# Redesigning a minibinder against a nucleotidyltransferase domain protein

The target was a nucleotidyltransferase domain-containing protein from Pseudomonadota: MLKPEVIQEAVRRIVAAAQSPSRVILFGSYARGEAREDSDLDLMVIEDEVADIGEEMIRLQDAIGWLGVDVDVLVYSEAEYEKRKSWCSTPVFWAMREGKVLYEHPL

The starting design was an 81-residue helical minibinder: SPEEEAARHERIKPLIAEEARAVILANYDELIAASPALRKDLVAEHKNQLFHPALKAYGERDVKGFNEVFDKVAKEILGNQ

Folding the sequences together gives this model.
């Protein structure tokens, strides 16, 4: 089981590295309370704008480094997140229904 | 280095293509049933989700090369519908 400090540190590294962070959402087995010792930490990073999803994934994954757990980072722009919210069986759909917001950019 | 990343991409290119094919075929019925606009978005979603394990497990950092391989495979399987 991950300590809360590890999750908080992953979020801090993501927010510091992301180009236009809006929200970071915990989803998957950790959000459902079903995580096991070998479970990945699933995080969705919502940004105001994203020029290249793959390059941003690389940047954020590099910034997180190794925290003793595999961290899976999915990146969406606000526009892409909004579009995908109603598509069943997508990570966005499940993040909206079961996710826990760990960071939200102040207005 | 850019040279190392390009060399790695060439080494793992067949594996990326194999994984892309598996993903498209595993979701084939949903993809074919979707409207063209939804299909395009679903394909993009599957591509983005596959990039993460390609980066983590195989060290794929050539985003353009990864996208080209995935898109070619998706077109080969879906473009004849």
């Amino acid at each position: 089981m991950l300590k809360p400090e590890v999750i908080q540190e992953a979020v801090r590294r993501i927010v510091a590295a992301a180009q236009s962070p809006s929200r970071v959402i915990l989803f998957g087995s950790y959000a459902r309370g079903e995580a096991r010792e070998d479970s990945d930490l699933d995080l969705m990073v919502i940004e105001d704008e994203v020029a290249d999803i793959g390059e941003e994934m690389i940047r954020l994954q590099d910034a997180i480094g190794w925290l003793g757990v595999d961290v899976d980072v999915l990146v969406y722009s606000e526009a892409e997140y909004e579009k995908r919210k109603s598509w069943c069986s997508t990570p966005v759909f499940w993040a909206m229904r079961e996710g826990k917001v760990l960071y939200e950019h102040p207005l | 280095s850019p040279e190392e990343e390009a060399a790695r991409h060439e080494r793992i290119k067949p594996l990326i293509a194999e994984e892309a094919r598996a993903v498209i075929l595993a979701n084939y019925d949903e993809l074919i049933a979707a409207s063209p606009a939804l299909r395009k978005d679903l394909v993009a979603e599957h591509k983005n989700q596959l990039f993460h394990p390609a980066l983590k497990a195989y060290g794929e950092r050539d985003v353009k090369g990864f996208n080209e391989v995935f898109d070619k495979v998706a077109k080969e399987i879906l473009g004849n519908q």

The site on the target ran from a partly hydrophobic helix face (Ile53, Gly54, Met57, Ile58, Gln61), across a strand bearing Asp72 and Tyr76, to a patch formed by Lys83, Arg84 and Trp87. The binder's second helix made most of the contacts. All structures and outcomes here were computed, and none was measured in an assay. Each trial made substitutions in the incumbent, the best design up to that point.

Trial 1. Changing binder leucine 38 to alanine and leucine 42 to phenylalanine was strongly disfavored by the calculation. Leu38 had rested against target Trp87, while Leu42 only grazed it. The variant could not be placed reliably on the target, so lost cover for that ring is only a possible explanation.

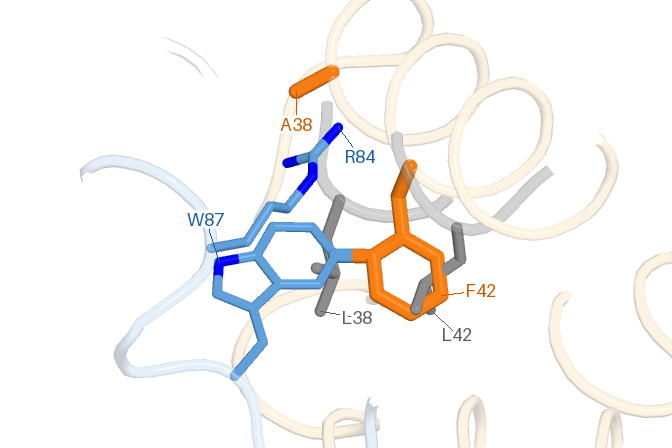
Leucine 38 to alanine and leucine 42 to phenylalanine near target Arg84 and Trp87, with old side chains in gray, new ones in orange and target residues in blue. The close-ups each come from a single predicted structure, whose polar contacts are dashed; the text follows the consensus of the predictions, so the two can differ.

Trial 2. With phenylalanine 51 to arginine and arginine 61 to asparagine, predicted binding was greatly reduced. Phe51 had covered target Gly54, Met57 and Ile58, and Arg61 had formed a salt bridge with target Asp62. No dependable complex emerged. Putting a charge on a hydrophobic surface and removing an ion pair could each have been costly.

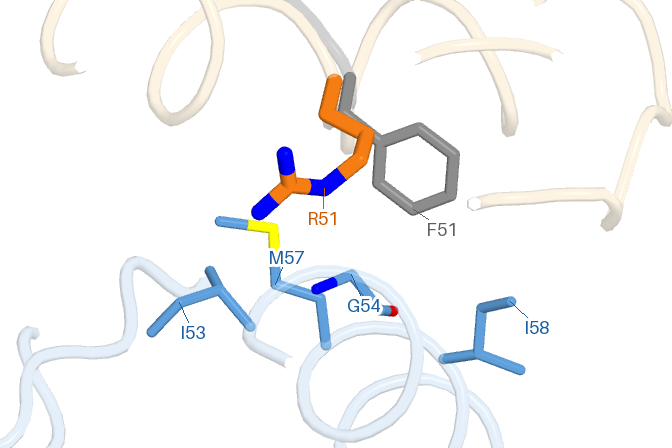
Phenylalanine 51 to arginine, overlaid on the earlier design's pose beside target Ile53, Gly54, Met57 and Ile58.

Trial 3. The pairing of leucine 42 to tyrosine and glutamine 49 to valine scored far below the incumbent. Gln49 had touched target Pro91, and the variant's position was too uncertain to read new contacts. Valine is shorter and a poorer helix former, though a bulky ring at 42, as in trial 1, may also have mattered.

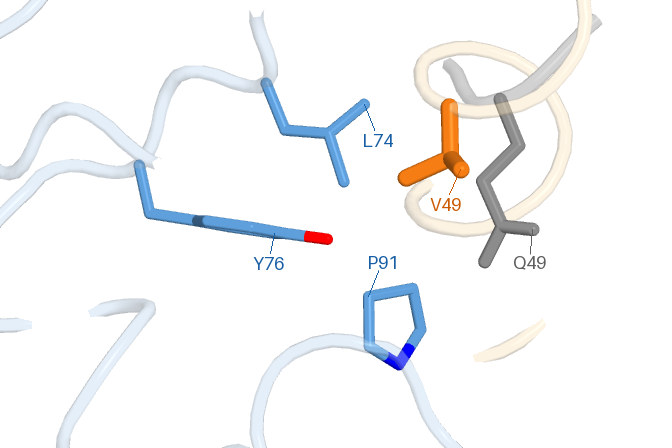
Glutamine 49 to valine, with target Leu74, Tyr76 and Pro91.

Trial 4. Leucine 38 to glutamate and histidine 52 to tryptophan improved predicted binding, and both were carried forward. His52 had hydrogen-bonded to target Gln61 and Asp72. Trp52 lay against target Met57, Leu60, Gln61, Asp72 and Val73 and hydrogen-bonded to the backbone of Val71. Glu38 kept only a glancing contact with target Trp87, so the larger ring filling the space between helix and strand seems the likelier cause, although it was not tested alone.

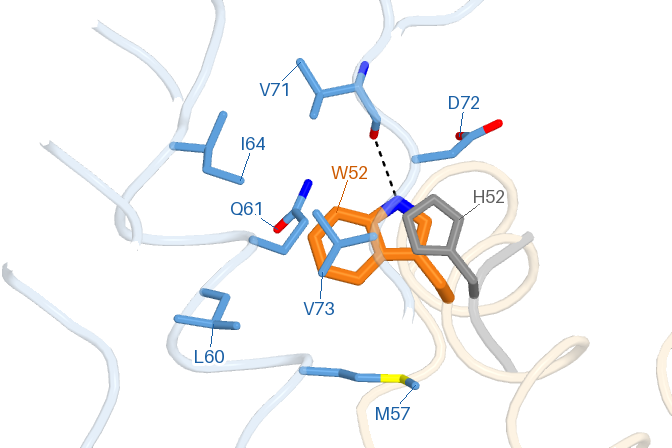
Histidine 52 to tryptophan among target Met57, Leu60, Gln61, Ile64, Val71, Asp72 and Val73.

Trial 5. After alanine 44 to glutamate and asparagine 48 to tryptophan, the modelled interface improved, giving a new incumbent. Asn48 had reached only target Ile53, whereas Trp48 spread over Gly54 and Met57 too. Glycine leaves room for a flat ring to approach a helix closely, which may explain the gain, since position 44 made no lasting contact in either form. Elsewhere, binder Glu38 settled against target Trp87, and binder Gln49 left target Pro91.

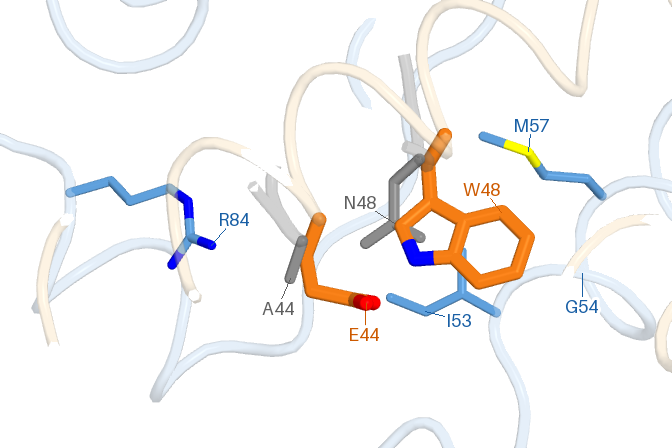
Asparagine 48 to tryptophan and alanine 44 to glutamate, with target Ile53, Gly54, Met57 and Arg84.

Trial 6. The predicted effect of proline 14 to lysine and histidine 46 to leucine was strongly negative. Neither position engaged the target before or after. However, binder Trp52 lost target Leu60 and moved its backbone hydrogen bond from target Val71 to Val73, while binder Glu38 came away from target Trp87. This suggests an indirect effect on how the helix sat.

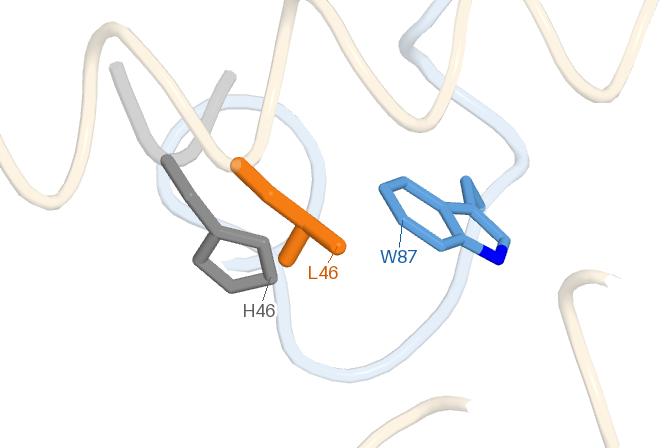
Histidine 46 to leucine, with target Trp87.

Trial 7. Alanine 7 to arginine, glutamate 18 to lysine and glutamate 60 to phenylalanine together scored far below the incumbent. The first two sat in the binder's first helix and the third in a loop, all without stable target contacts. The variant had no trustworthy placement, and the contacts do not explain why.

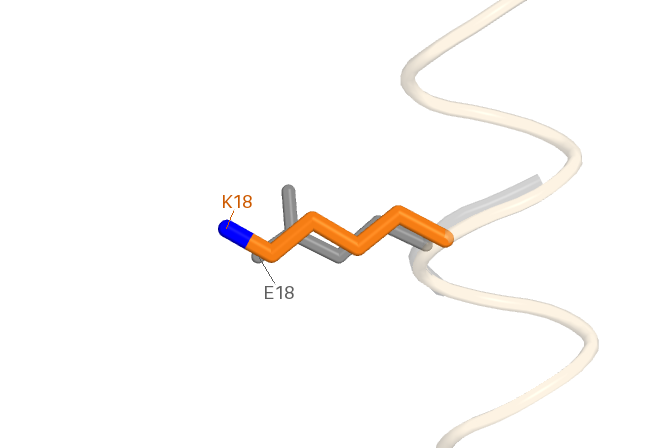
Glutamate 18 to lysine, overlaid on the earlier design's pose, with no target residue near enough to draw.

Trial 8. With glutamate 44 to glutamine and glutamate 45 to isoleucine, the modelled interface deteriorated sharply. Glu45 had made a hydrogen bond to target Tyr76 and a salt bridge with Arg84. Ile45 leaned on target Arg84, Trp87 and Thr90 but could form neither polar link, and Gln44 merely brushed that arginine. Hydrophobic contact was apparently a poor replacement for a carboxylate beside this basic patch.

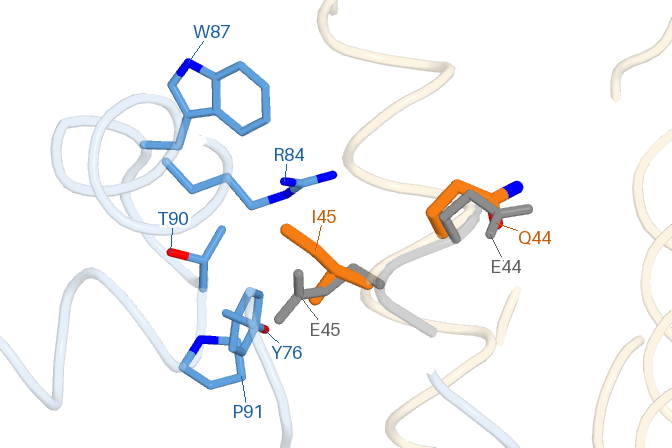
Glutamate 45 to isoleucine and glutamate 44 to glutamine, with target Tyr76, Arg84, Trp87, Thr90 and Pro91.

Trial 9. Phenylalanine 51 to glutamine and tryptophan 52 to methionine were heavily disfavored by the calculation. The two rings had spanned the target from Gly54 and Ile58 across to Val73, and without them no convincing arrangement was found. Flexible side chains probably could not fill the same space, though the blame cannot be divided between them.

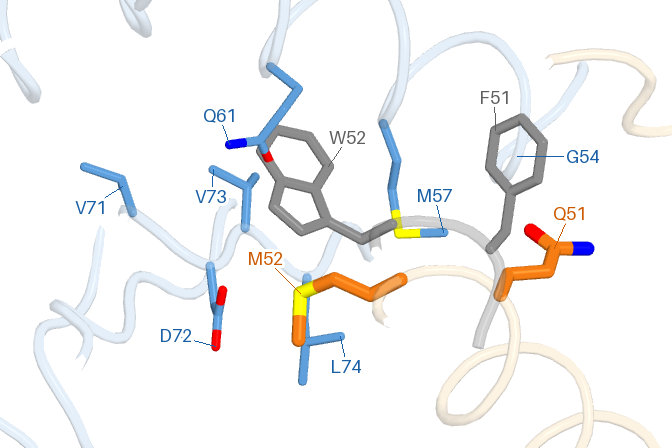
Tryptophan 52 to methionine and phenylalanine 51 to glutamine, with target Gly54, Met57, Gln61 and Val71 through Leu74.

Trial 10. Combining alanine 7 to arginine, glutamate 18 to lysine and glycine 65 to alanine reduced predicted binding severely. Gly65, in the binder's third helix, had no persistent contact with the target, nor did the other two. The variant's placement was uncertain, leaving no explanation at the interface.

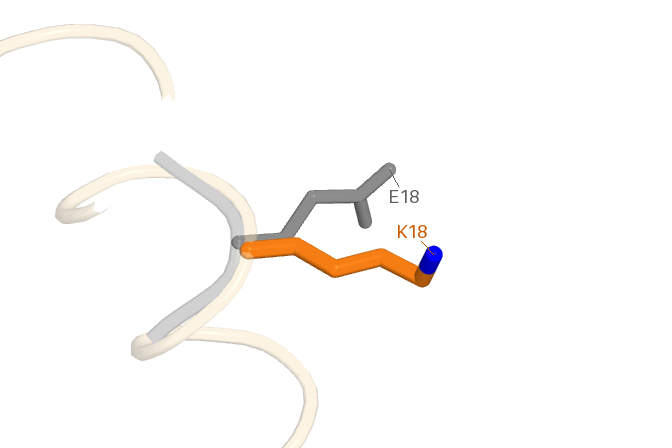
Glutamate 18 to lysine in this variant, superimposed on the earlier design's pose, with no target residue within drawing range.

Trial 11. For alanine 7 to arginine, glutamate 18 to lysine and proline 53 to arginine, the predicted effect was positive, and all three entered the incumbent. None made steady contact with the target, although binder Glu45 gained packing against target Arg84. The first two had also appeared in trials 7 and 10, which points to the third substitution as the difference. Proline interrupts helical hydrogen bonding, so removing it may have steadied the helix next to binder Trp52.

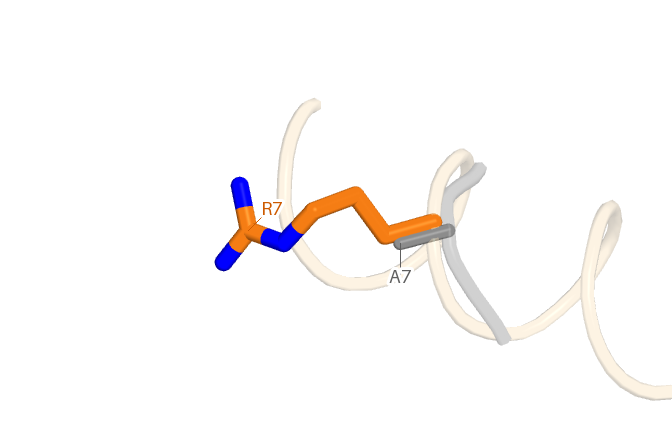
Alanine 7 to arginine, with no target residue close enough to show.

Trial 12. A variant carrying glutamate 45 to glutamine and tryptophan 52 to tyrosine scored below the incumbent. Gln45 touched target Pro91 but gave up the hydrogen bond to Tyr76 and the salt bridge with Arg84. Tyr52 kept the tryptophan's packing partners, hydrogen-bonding to target Gln61 in place of the Val71 backbone. The lost charge echoes trial 8, but the smaller ring could also have contributed.

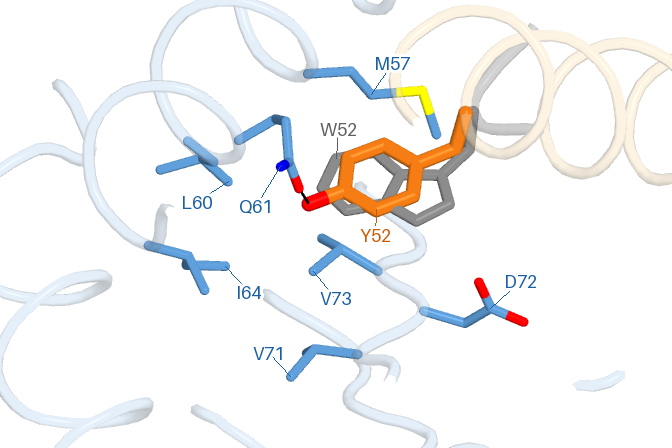
Tryptophan 52 to tyrosine among target Met57, Leu60, Gln61, Ile64 and Val71 through Val73.

Trial 13. Tryptophan 48 to glutamate, tryptophan 52 to tyrosine and glutamate 68 to lysine were disfavored by the calculation. Glu48 kept target Ile53 but lost Gly54 and Met57, and its new salt bridge with target Arg84 came with the like-charged Glu80 close by. Tyr52 hydrogen-bonded to target Gln61, Asp72 and the backbones of Val71 and Val73, while position 68 stayed out of contact. The added polar bonds seemingly did not repay the lost aromatic surface.

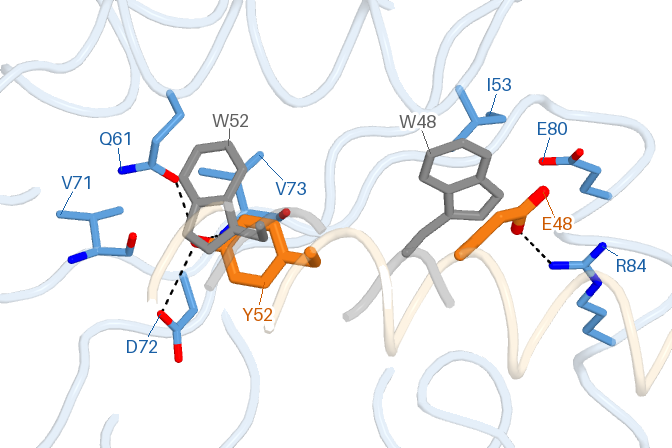
Tryptophan 52 to tyrosine and tryptophan 48 to glutamate, with target Ile53, Gln61, Val71 through Val73, Glu80 and Arg84.

Trial 14. Glutamate 30 to arginine and aspartate 41 to tyrosine left predicted binding essentially unchanged, so the incumbent stayed. Asp41 had formed salt bridges with target Lys83 and Arg84, but also sat near the acidic Glu80. Tyr41 lay against target Lys83, Arg84 and Trp87, perhaps balancing lost attraction with added packing and relief from repulsion. Position 30 still hydrogen-bonded to target Ser89, now through the serine's backbone.

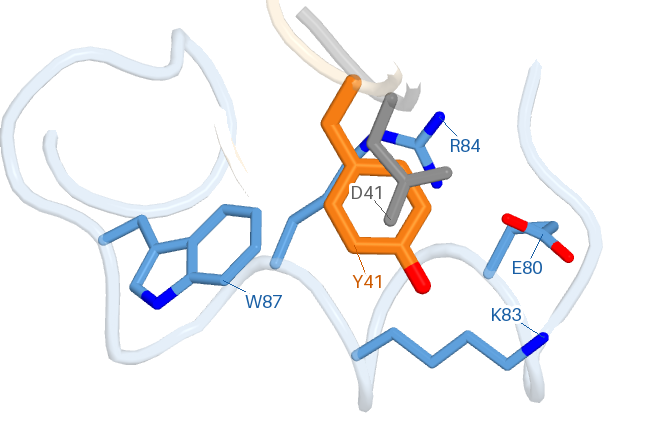
Aspartate 41 to tyrosine, with target Glu80, Lys83, Arg84 and Trp87.

Trial 15. The predicted effect of glutamate 38 to phenylalanine and phenylalanine 51 to methionine was markedly negative. Glu38 had lain against target Trp87, and the variant could not be positioned with confidence. As in trials 2 and 9, losing binder Phe51 accompanied a large drop, suggesting that target Gly54, Met57 and Ile58 suit a rigid ring. Each of those trials included a second substitution, however.

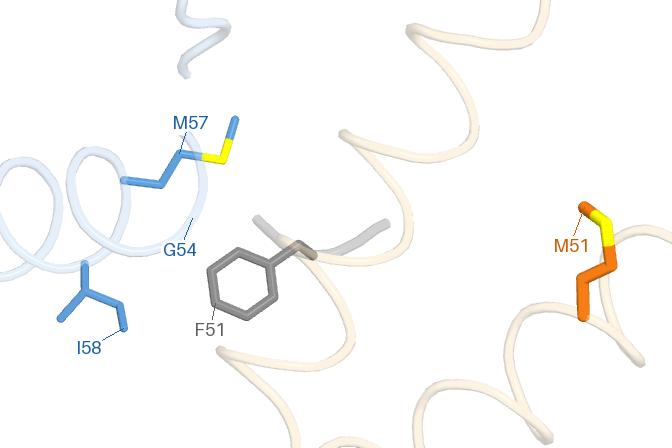
Phenylalanine 51 to methionine, overlaid on the earlier design's pose beside target Gly54, Met57 and Ile58.

Trial 16. With aspartate 41 to glutamate and tryptophan 52 to tyrosine, the modelled interface deteriorated. Glu41 preserved the salt bridges with target Lys83 and Arg84. Tyr52 hydrogen-bonded to target Gln61 and the strand backbone but no longer packed against that glutamine, and binder Trp48 lost target Met57. Because the change at 41 was conservative, the smaller ring is the likelier cause.

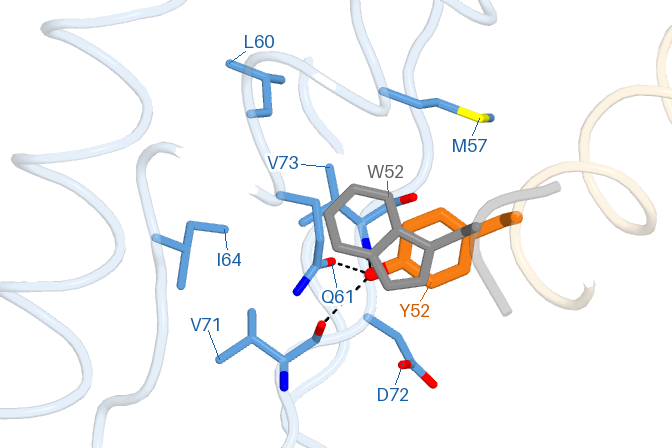
Tryptophan 52 to tyrosine, with target Met57, Leu60, Gln61, Ile64, Val71, Asp72 and Val73.

The best design overall came from trial 11 and retained the substitutions of trials 4 and 5. It scored far above the start, with a confidently predicted interface.

Its sequence was: SPEEEARRHERIKPLIAKEARAVILANYDELIAASPAERKDLVEEHKWQLFWRALKAYGERDVKGFNEVFDKVAKEILGNQ

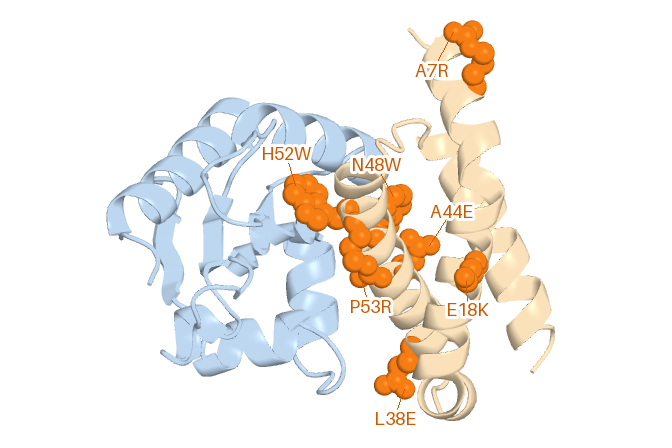
The whole final complex, with the target in pale blue, the binder in pale orange and side chains that differ from the start as orange spheres.

Against this target, the predictions favored an aromatic cluster on the binder's second helix: Trp48 and Phe51 over target Gly54 and its hydrophobic neighbors, and Trp52 between target Met57 and the Val71 to Val73 strand. They also favored an acidic residue at binder position 45, facing target Tyr76 and Arg84, while position 41 appeared to accept either an acid or tyrosine. Around this core, binder Leu55 and Val63 added packing and Lys56 paired with target Asp70 and Asp72, though none of these was varied. Binder Arg61 paired with target Asp62.

The calculation disfavored variants that replaced any of the three rings, neutralized Glu45 or put an aromatic residue at 42, and it preferred a design without proline at 53. Even positions away from the interface could carry a large predicted cost. Since substitutions always came in groups, each preference at a single position remains an inference.